Side-chain changes in a minibinder against a nucleotidyltransferase domain protein

The target is a polymerase beta nucleotidyltransferase domain-containing protein from Gammaproteobacteria.

Target sequence: MNQKHTLNALKKLAESDASIEVVWLYGSRAKGTADADSDFDLAIAFQSLPENRASYFTEDLAFQWMEQVNVKISIVDINQIPIPLAYNIIEEGEIIMSANPLRIHSEQSRVWSLWEEYRYEYLKNRA

Starting binder sequence: MLTEEELFKKMQEDSQIFWSEYRRGKGGGYQLSDSEVYEAFNIFEEQFEEEYEDDIDYKIASQ

All structures and binding effects here are computed rather than measured, so any of them may be mistaken.

The first mutant, F41D in the binder's second helix, scores far below the starting design, which remains the incumbent. The phenylalanine rests against the target's P82, P84 and Y118; with aspartate there, the binder cannot be placed reliably. A short, charged side chain probably suits these rings poorly, since it would shed water without finding an opposite charge.

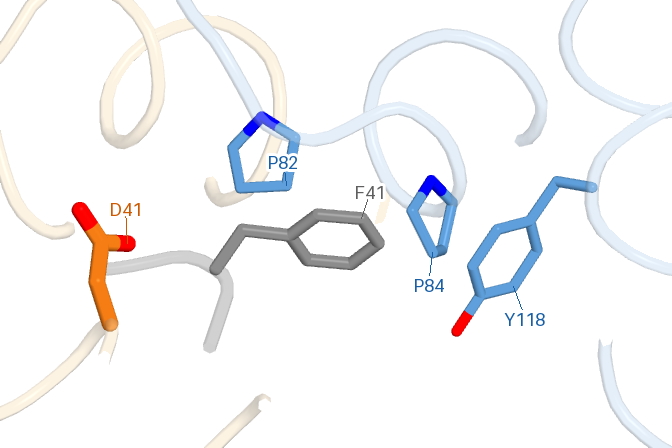
F41D is overlaid on the earlier pose, with the old side chain in gray, the new one in orange and target P82, P84 and Y118 in blue. In every panel, a dashed line is a polar contact in that particular model; the text follows the consensus of the predictions, so the two can differ.

D34S, early in the second helix, is expected to be a much stronger binder and becomes the incumbent. The aspartate has no lasting partner, whereas serine hydrogen-bonds to the backbone of target Q80. The binder also shifts, its R23 gaining a salt bridge to target D41 as its K9 loses one to target E92. A small, neutral hydroxyl may let the helix settle against this loop where a carboxylate cannot.

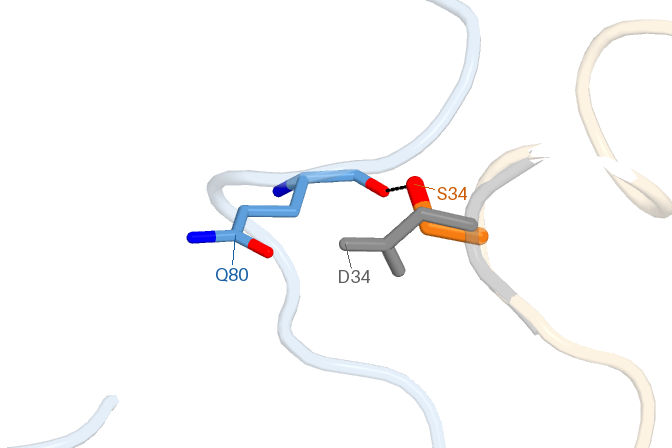
D34S is shown beside target Q80, with the old binder laid onto the new pose.

Q12A/W19I, both in the first helix, is predicted to be beneficial and is carried forward. Binder position 12 exchanges contact with target Y87 for W115, while isoleucine keeps the tryptophan's contact with target L85. Between them, binder Q16 now reaches target Y26 and L85. Smaller side chains may seat the helix more comfortably, though neither mutation can be credited alone.

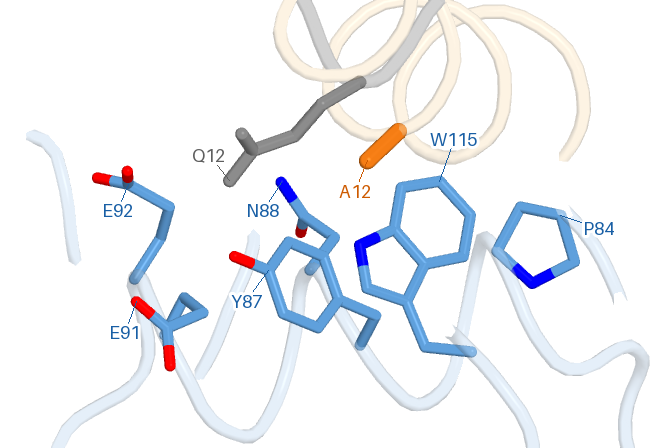
Q12A is shown among target P84, Y87, N88 and W115.

Q16N/E53K scores level with the incumbent and is not kept. In the first helix, the shorter amide still touches target Y26 and L85 but hydrogen-bonds to N88 instead of K31. In the second, position 53 loses its backbone hydrogen bond to target R126, while binder I60 gains contact with that arginine. These exchanges may be minor or may cancel.

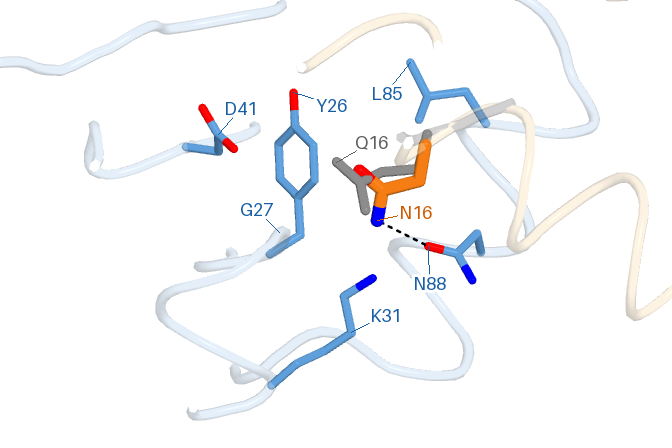
Q16N appears with target Y26, K31, L85 and N88.

F8R/Y38R is far inferior by the score. Binder F8, in the first helix, lies among target W115, R119, Y122 and L123, whereas arginine reaches only Y87 and W115. Binder Y38, in the second, covers the target's Q80 to P82 loop and hydrogen-bonds to the I81 backbone; its replacement merely grazes Q80. Trading broad rings for flexible, charged chains probably costs packing, but the share of each site is unknown.

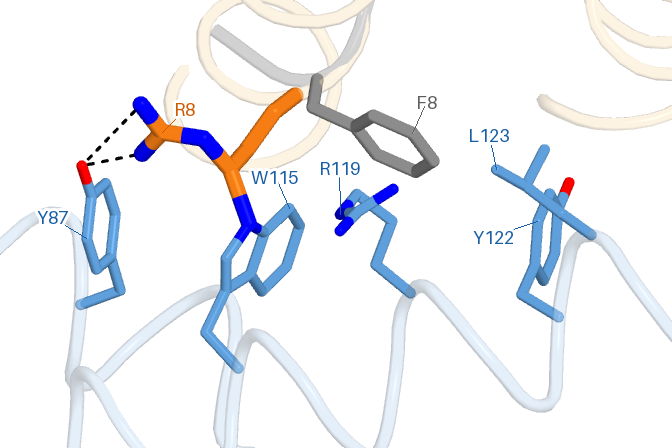
F8R is drawn with target Y87, W115, R119, Y122 and L123.

The first-helix pair F8Q/E13L is computed to be unfavorable. Glutamine stays against target W115 and R119 and hydrogen-bonds to the latter, but lets go of Y122 and L123. Leucine removes a negative charge near target E92 and touches K31. That relief looks helpful, so the lost ring is the likelier cause, although the pair cannot establish it.

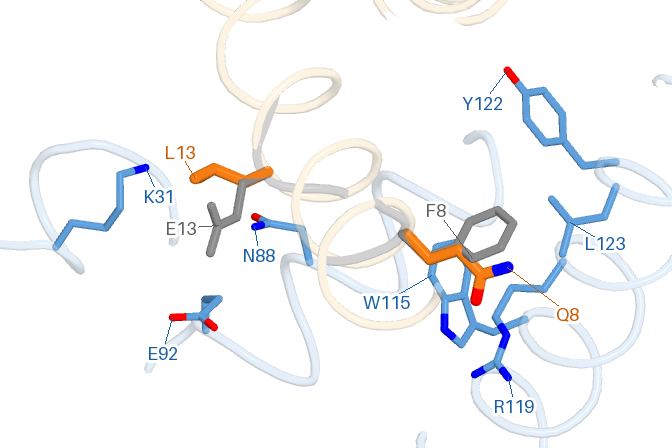
F8Q and E13L are shown with target K31, E92, W115, R119, Y122 and L123.

A12Y/F41L is predicted to be strongly deleterious. In the incumbent, the alanine sits against target W115 and the phenylalanine against P82, P84 and Y118. The mutant has no dependable bound arrangement from which to read new contacts. Tyrosine may crowd the first helix off the target, leucine may cover the prolines less well than a ring, or both.

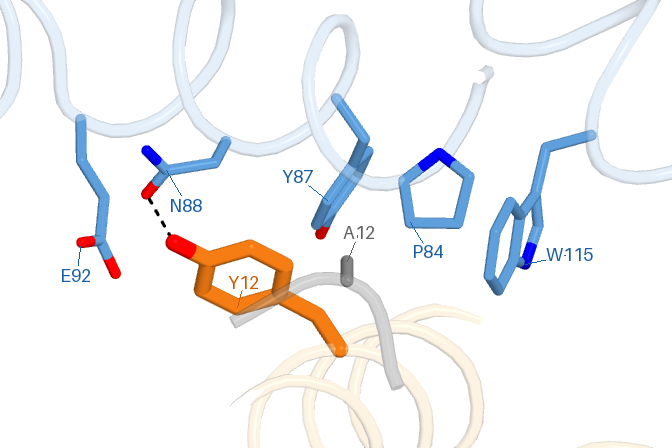
A12Y appears among target P84, Y87, N88, E92 and W115.

E4Y/F8A scores below the incumbent. Near the binder's N terminus, tyrosine keeps the glutamate's contact with target L123 and adds packing and a hydrogen bond to R119. Alanine, a helical turn along, falls short of target Y122 and L123. A ring added next door apparently does not make up for bulk lost at position 8.

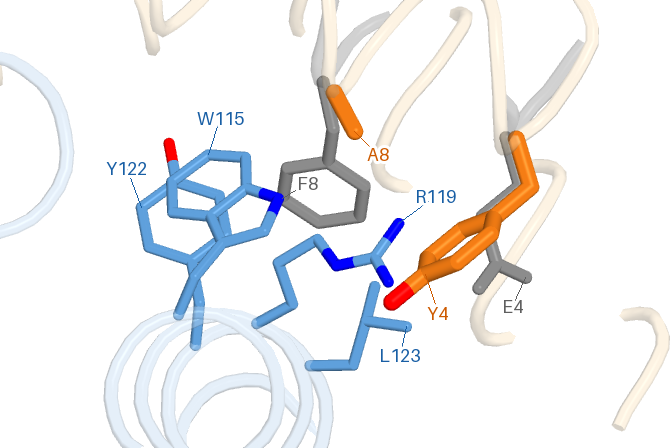
E4Y and F8A are drawn beside target W115, R119, Y122 and L123.

For Q16R/I56V the prediction is neutral, and the incumbent stays. Arginine retains the glutamine's contacts with target Y26, L85 and N88, adding G27 but losing the hydrogen bond to K31. Valine, late in the second helix, no longer reaches target L123. Binder position 16 seems to accept polar side chains of quite different lengths.

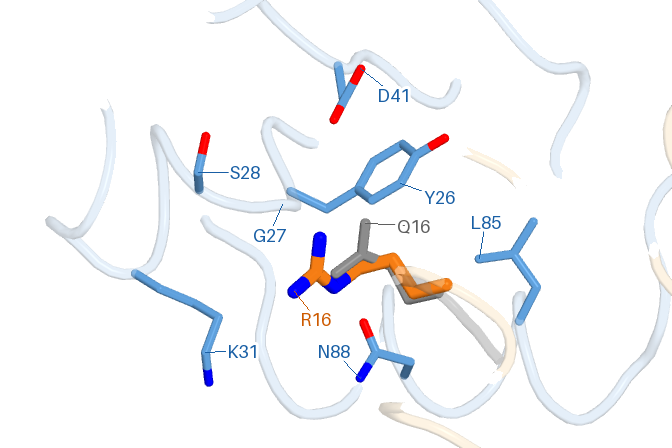
Q16R is shown with target Y26, G27, K31, L85 and N88.

F8M scores about the same as the incumbent and is not adopted. Methionine meets target W115, R119, Y122 and L123, just as phenylalanine does, and also Y118. This single mutation suggests that the site needs nonpolar bulk and reach more than aromaticity itself.

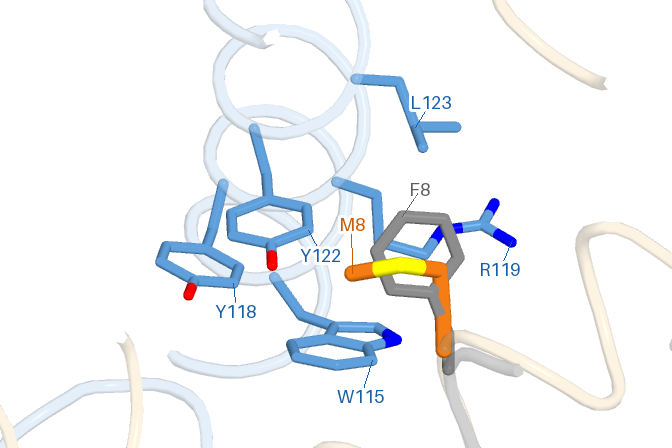
F8M appears with target W115, Y118, R119, Y122 and L123.

F41Y is predicted to be neutral, so phenylalanine stays. The ring still lies on target P82 and P84, while packing against Y118 gives way to a hydrogen bond. A hydroxyl must give up bonds with water to make one at an interface, which may explain the lack of a net gain.

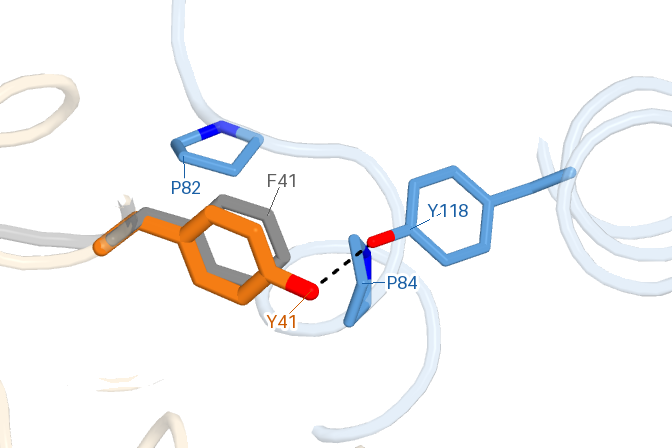
F41Y is drawn beside target P82, P84 and Y118.

E53W leaves the score essentially unchanged and is set aside. The backbone hydrogen bond from binder position 53 to target R126 disappears, and tryptophan finds no consistent partner. As with lysine earlier, this side chain appears to lie outside the working interface, where added bulk has little to rest on.

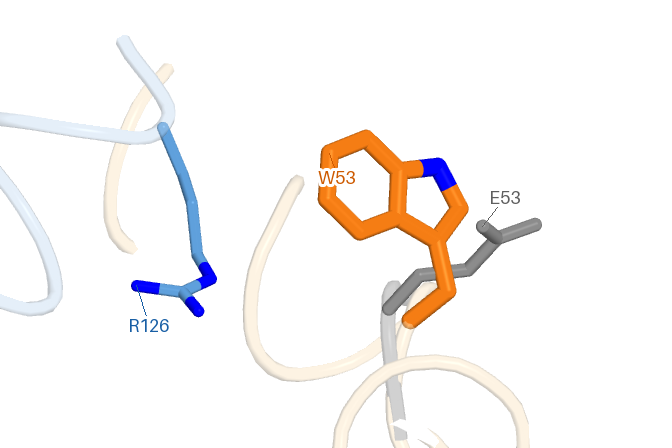
E53W is shown with target R126.

R23Y, at the end of the first helix, is expected to be a weaker binder. Arginine forms salt bridges with target D39 and D41 and leans on S74; of these, tyrosine keeps only the S74 contact. Binder Q31, in the loop, also loses a hydrogen bond to the backbone of target I73. The acidic patch most likely favors a positive charge, which a neutral ring cannot supply.

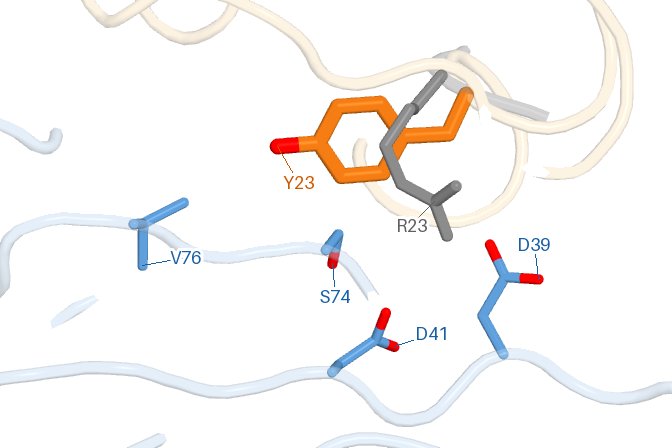
R23Y appears with target D39, D41, S74 and V76.

F8W/E49T scores above the incumbent and replaces it. Tryptophan presents a larger ring to the same target residues, W115, R119, Y122 and L123. In the second helix, glutamate only brushes target Y122 and R126, whereas threonine hydrogen-bonds to both. Binder M11 also regains contact with target W115. Fuller packing and the new polar bonds are both plausible contributors, and their effects are not separated.

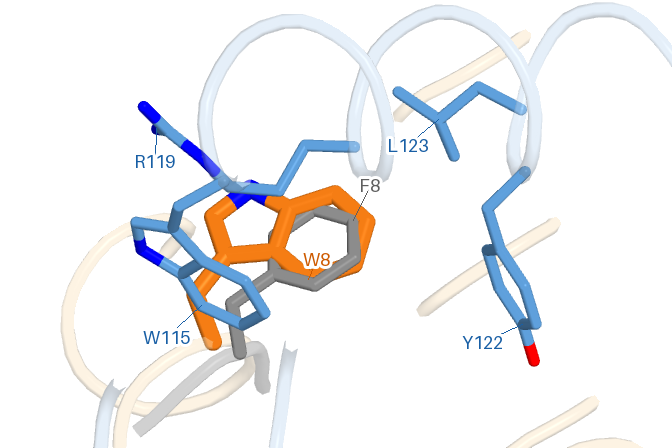
F8W is drawn among target W115, R119, Y122 and L123.

G28A/F48I is inferior by the score to this new incumbent. Binder position 28, in the loop, skims target D39 and K72 before and only K72 after; position 48, in the second helix, has marginal contact with target Y122 either way. These contacts do not explain the result. An indirect effect is possible, since glycine allows turns that alanine resists and binder M11 loses its hold on target W115 and Y122.

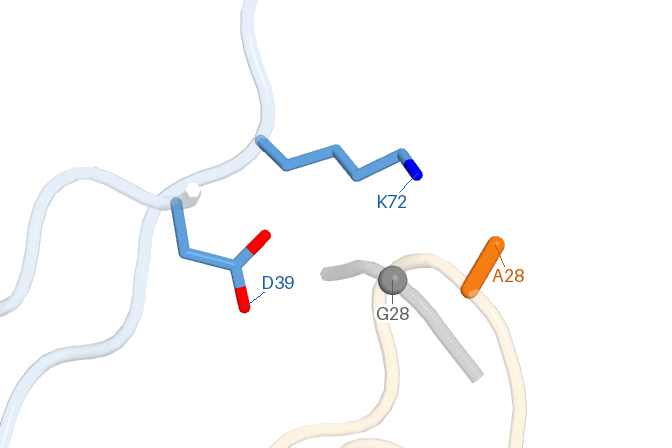
G28A is shown near target D39 and K72.

K9H/F41Y is computed to be neither favorable nor unfavorable, and neither mutation is kept. Histidine in the first helix gives up the lysine's salt bridge to target E92. Tyrosine preserves packing against target P82, P84 and Y118 and hydrogen-bonds to the last. Since F41Y alone is neutral on the previous incumbent, the salt bridge probably contributes little.

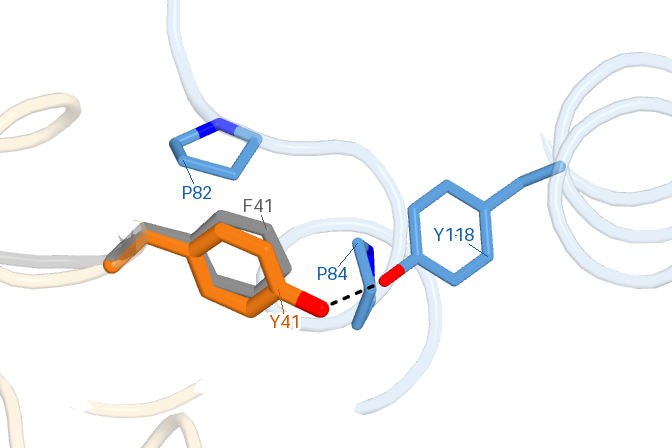
F41Y appears alongside target P82, P84 and Y118.

E13N scores on a par with the incumbent, which stands. Asparagine removes the binder's negative charge near target E92 and hydrogen-bonds to N88, while binder A12 moves from target N88 to W115. The apparent repulsion may be mild to begin with, perhaps because water screens it.

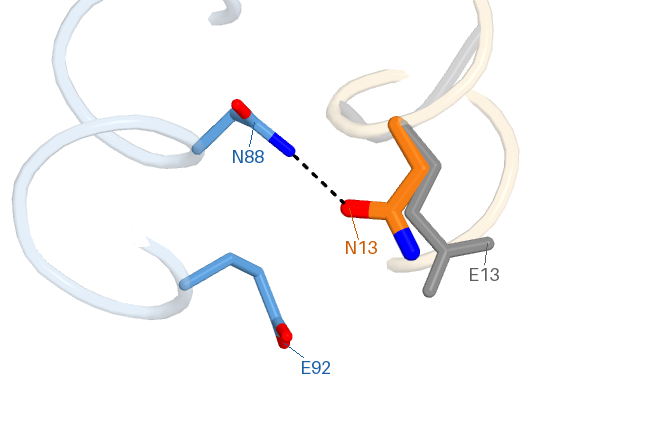
E13N is drawn with target N88 and E92.

M11K/I60Q is predicted to be deleterious. Methionine in the first helix nestles among target P84, W115, Y118 and Y122, whereas lysine holds only Y118, with a hydrogen bond. Near the binder's C terminus, isoleucine lies against target L123, R126 and A127, and glutamine makes no persistent contact. Lost nonpolar packing at either site could account for the decline.

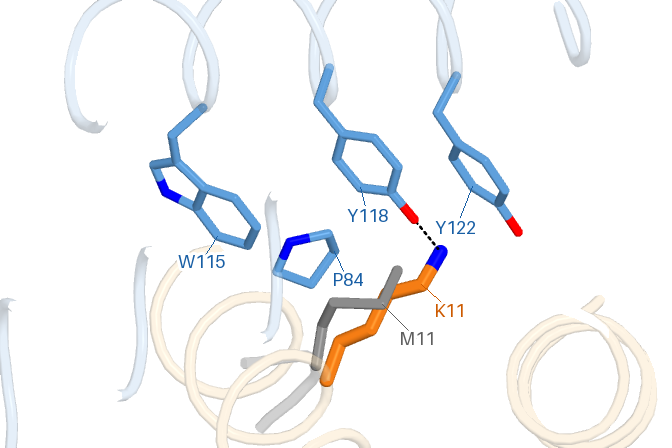
M11K is shown among target P84, W115, Y118 and Y122.

The best design overall carries F8W/Q12A/W19I/D34S/E49T. It scores far above the start, and its interface is predicted with confidence.

Final binder sequence: MLTEEELWKKMAEDSQIFISEYRRGKGGGYQLSSSEVYEAFNIFEEQFTEEYEDDIDYKIASQ

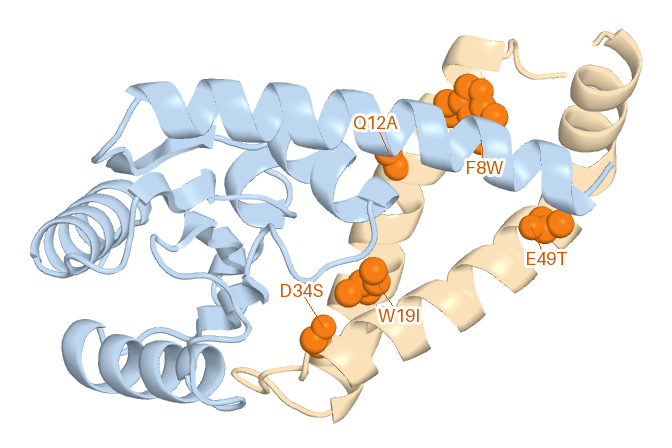
The whole final complex is shown with the target in pale blue, the binder in pale orange and the side chains that differ from the start as orange spheres.

The predictions favor a binder that covers the target's P82 and P84 and its helix face from W115 to L123 with large, mostly nonpolar side chains. Binder position 8 takes phenylalanine, methionine or tryptophan, and position 41 takes phenylalanine or tyrosine. Binder M11, Y38 and I60 also look worth preserving, though their evidence comes from paired mutations. Alanine at 12 and isoleucine at 19 are favored together, facing target Y87, N88 and L85.

Around this core, the predictions favor serine at binder position 34 against the backbone of target Q80, and arginine at 23 against target D39 and D41. Threonine at 49, bonded to target Y122 and R126, is favored in company with tryptophan at 8. Binder positions 9, 13, 16, 53 and 56 appear tolerant of the substitutions tried.

The clearest things to avoid, by these predictions, are aspartate at binder position 34 or 41 and loss of the positive charge at 23. Paired mutants also caution against tiny or polar residues at 8, bulk at 12, charge at 11 or 38, and altering the loop glycine at 28 together with the phenylalanine at 48. An added hydrogen bond should not be expected to repay lost nonpolar packing.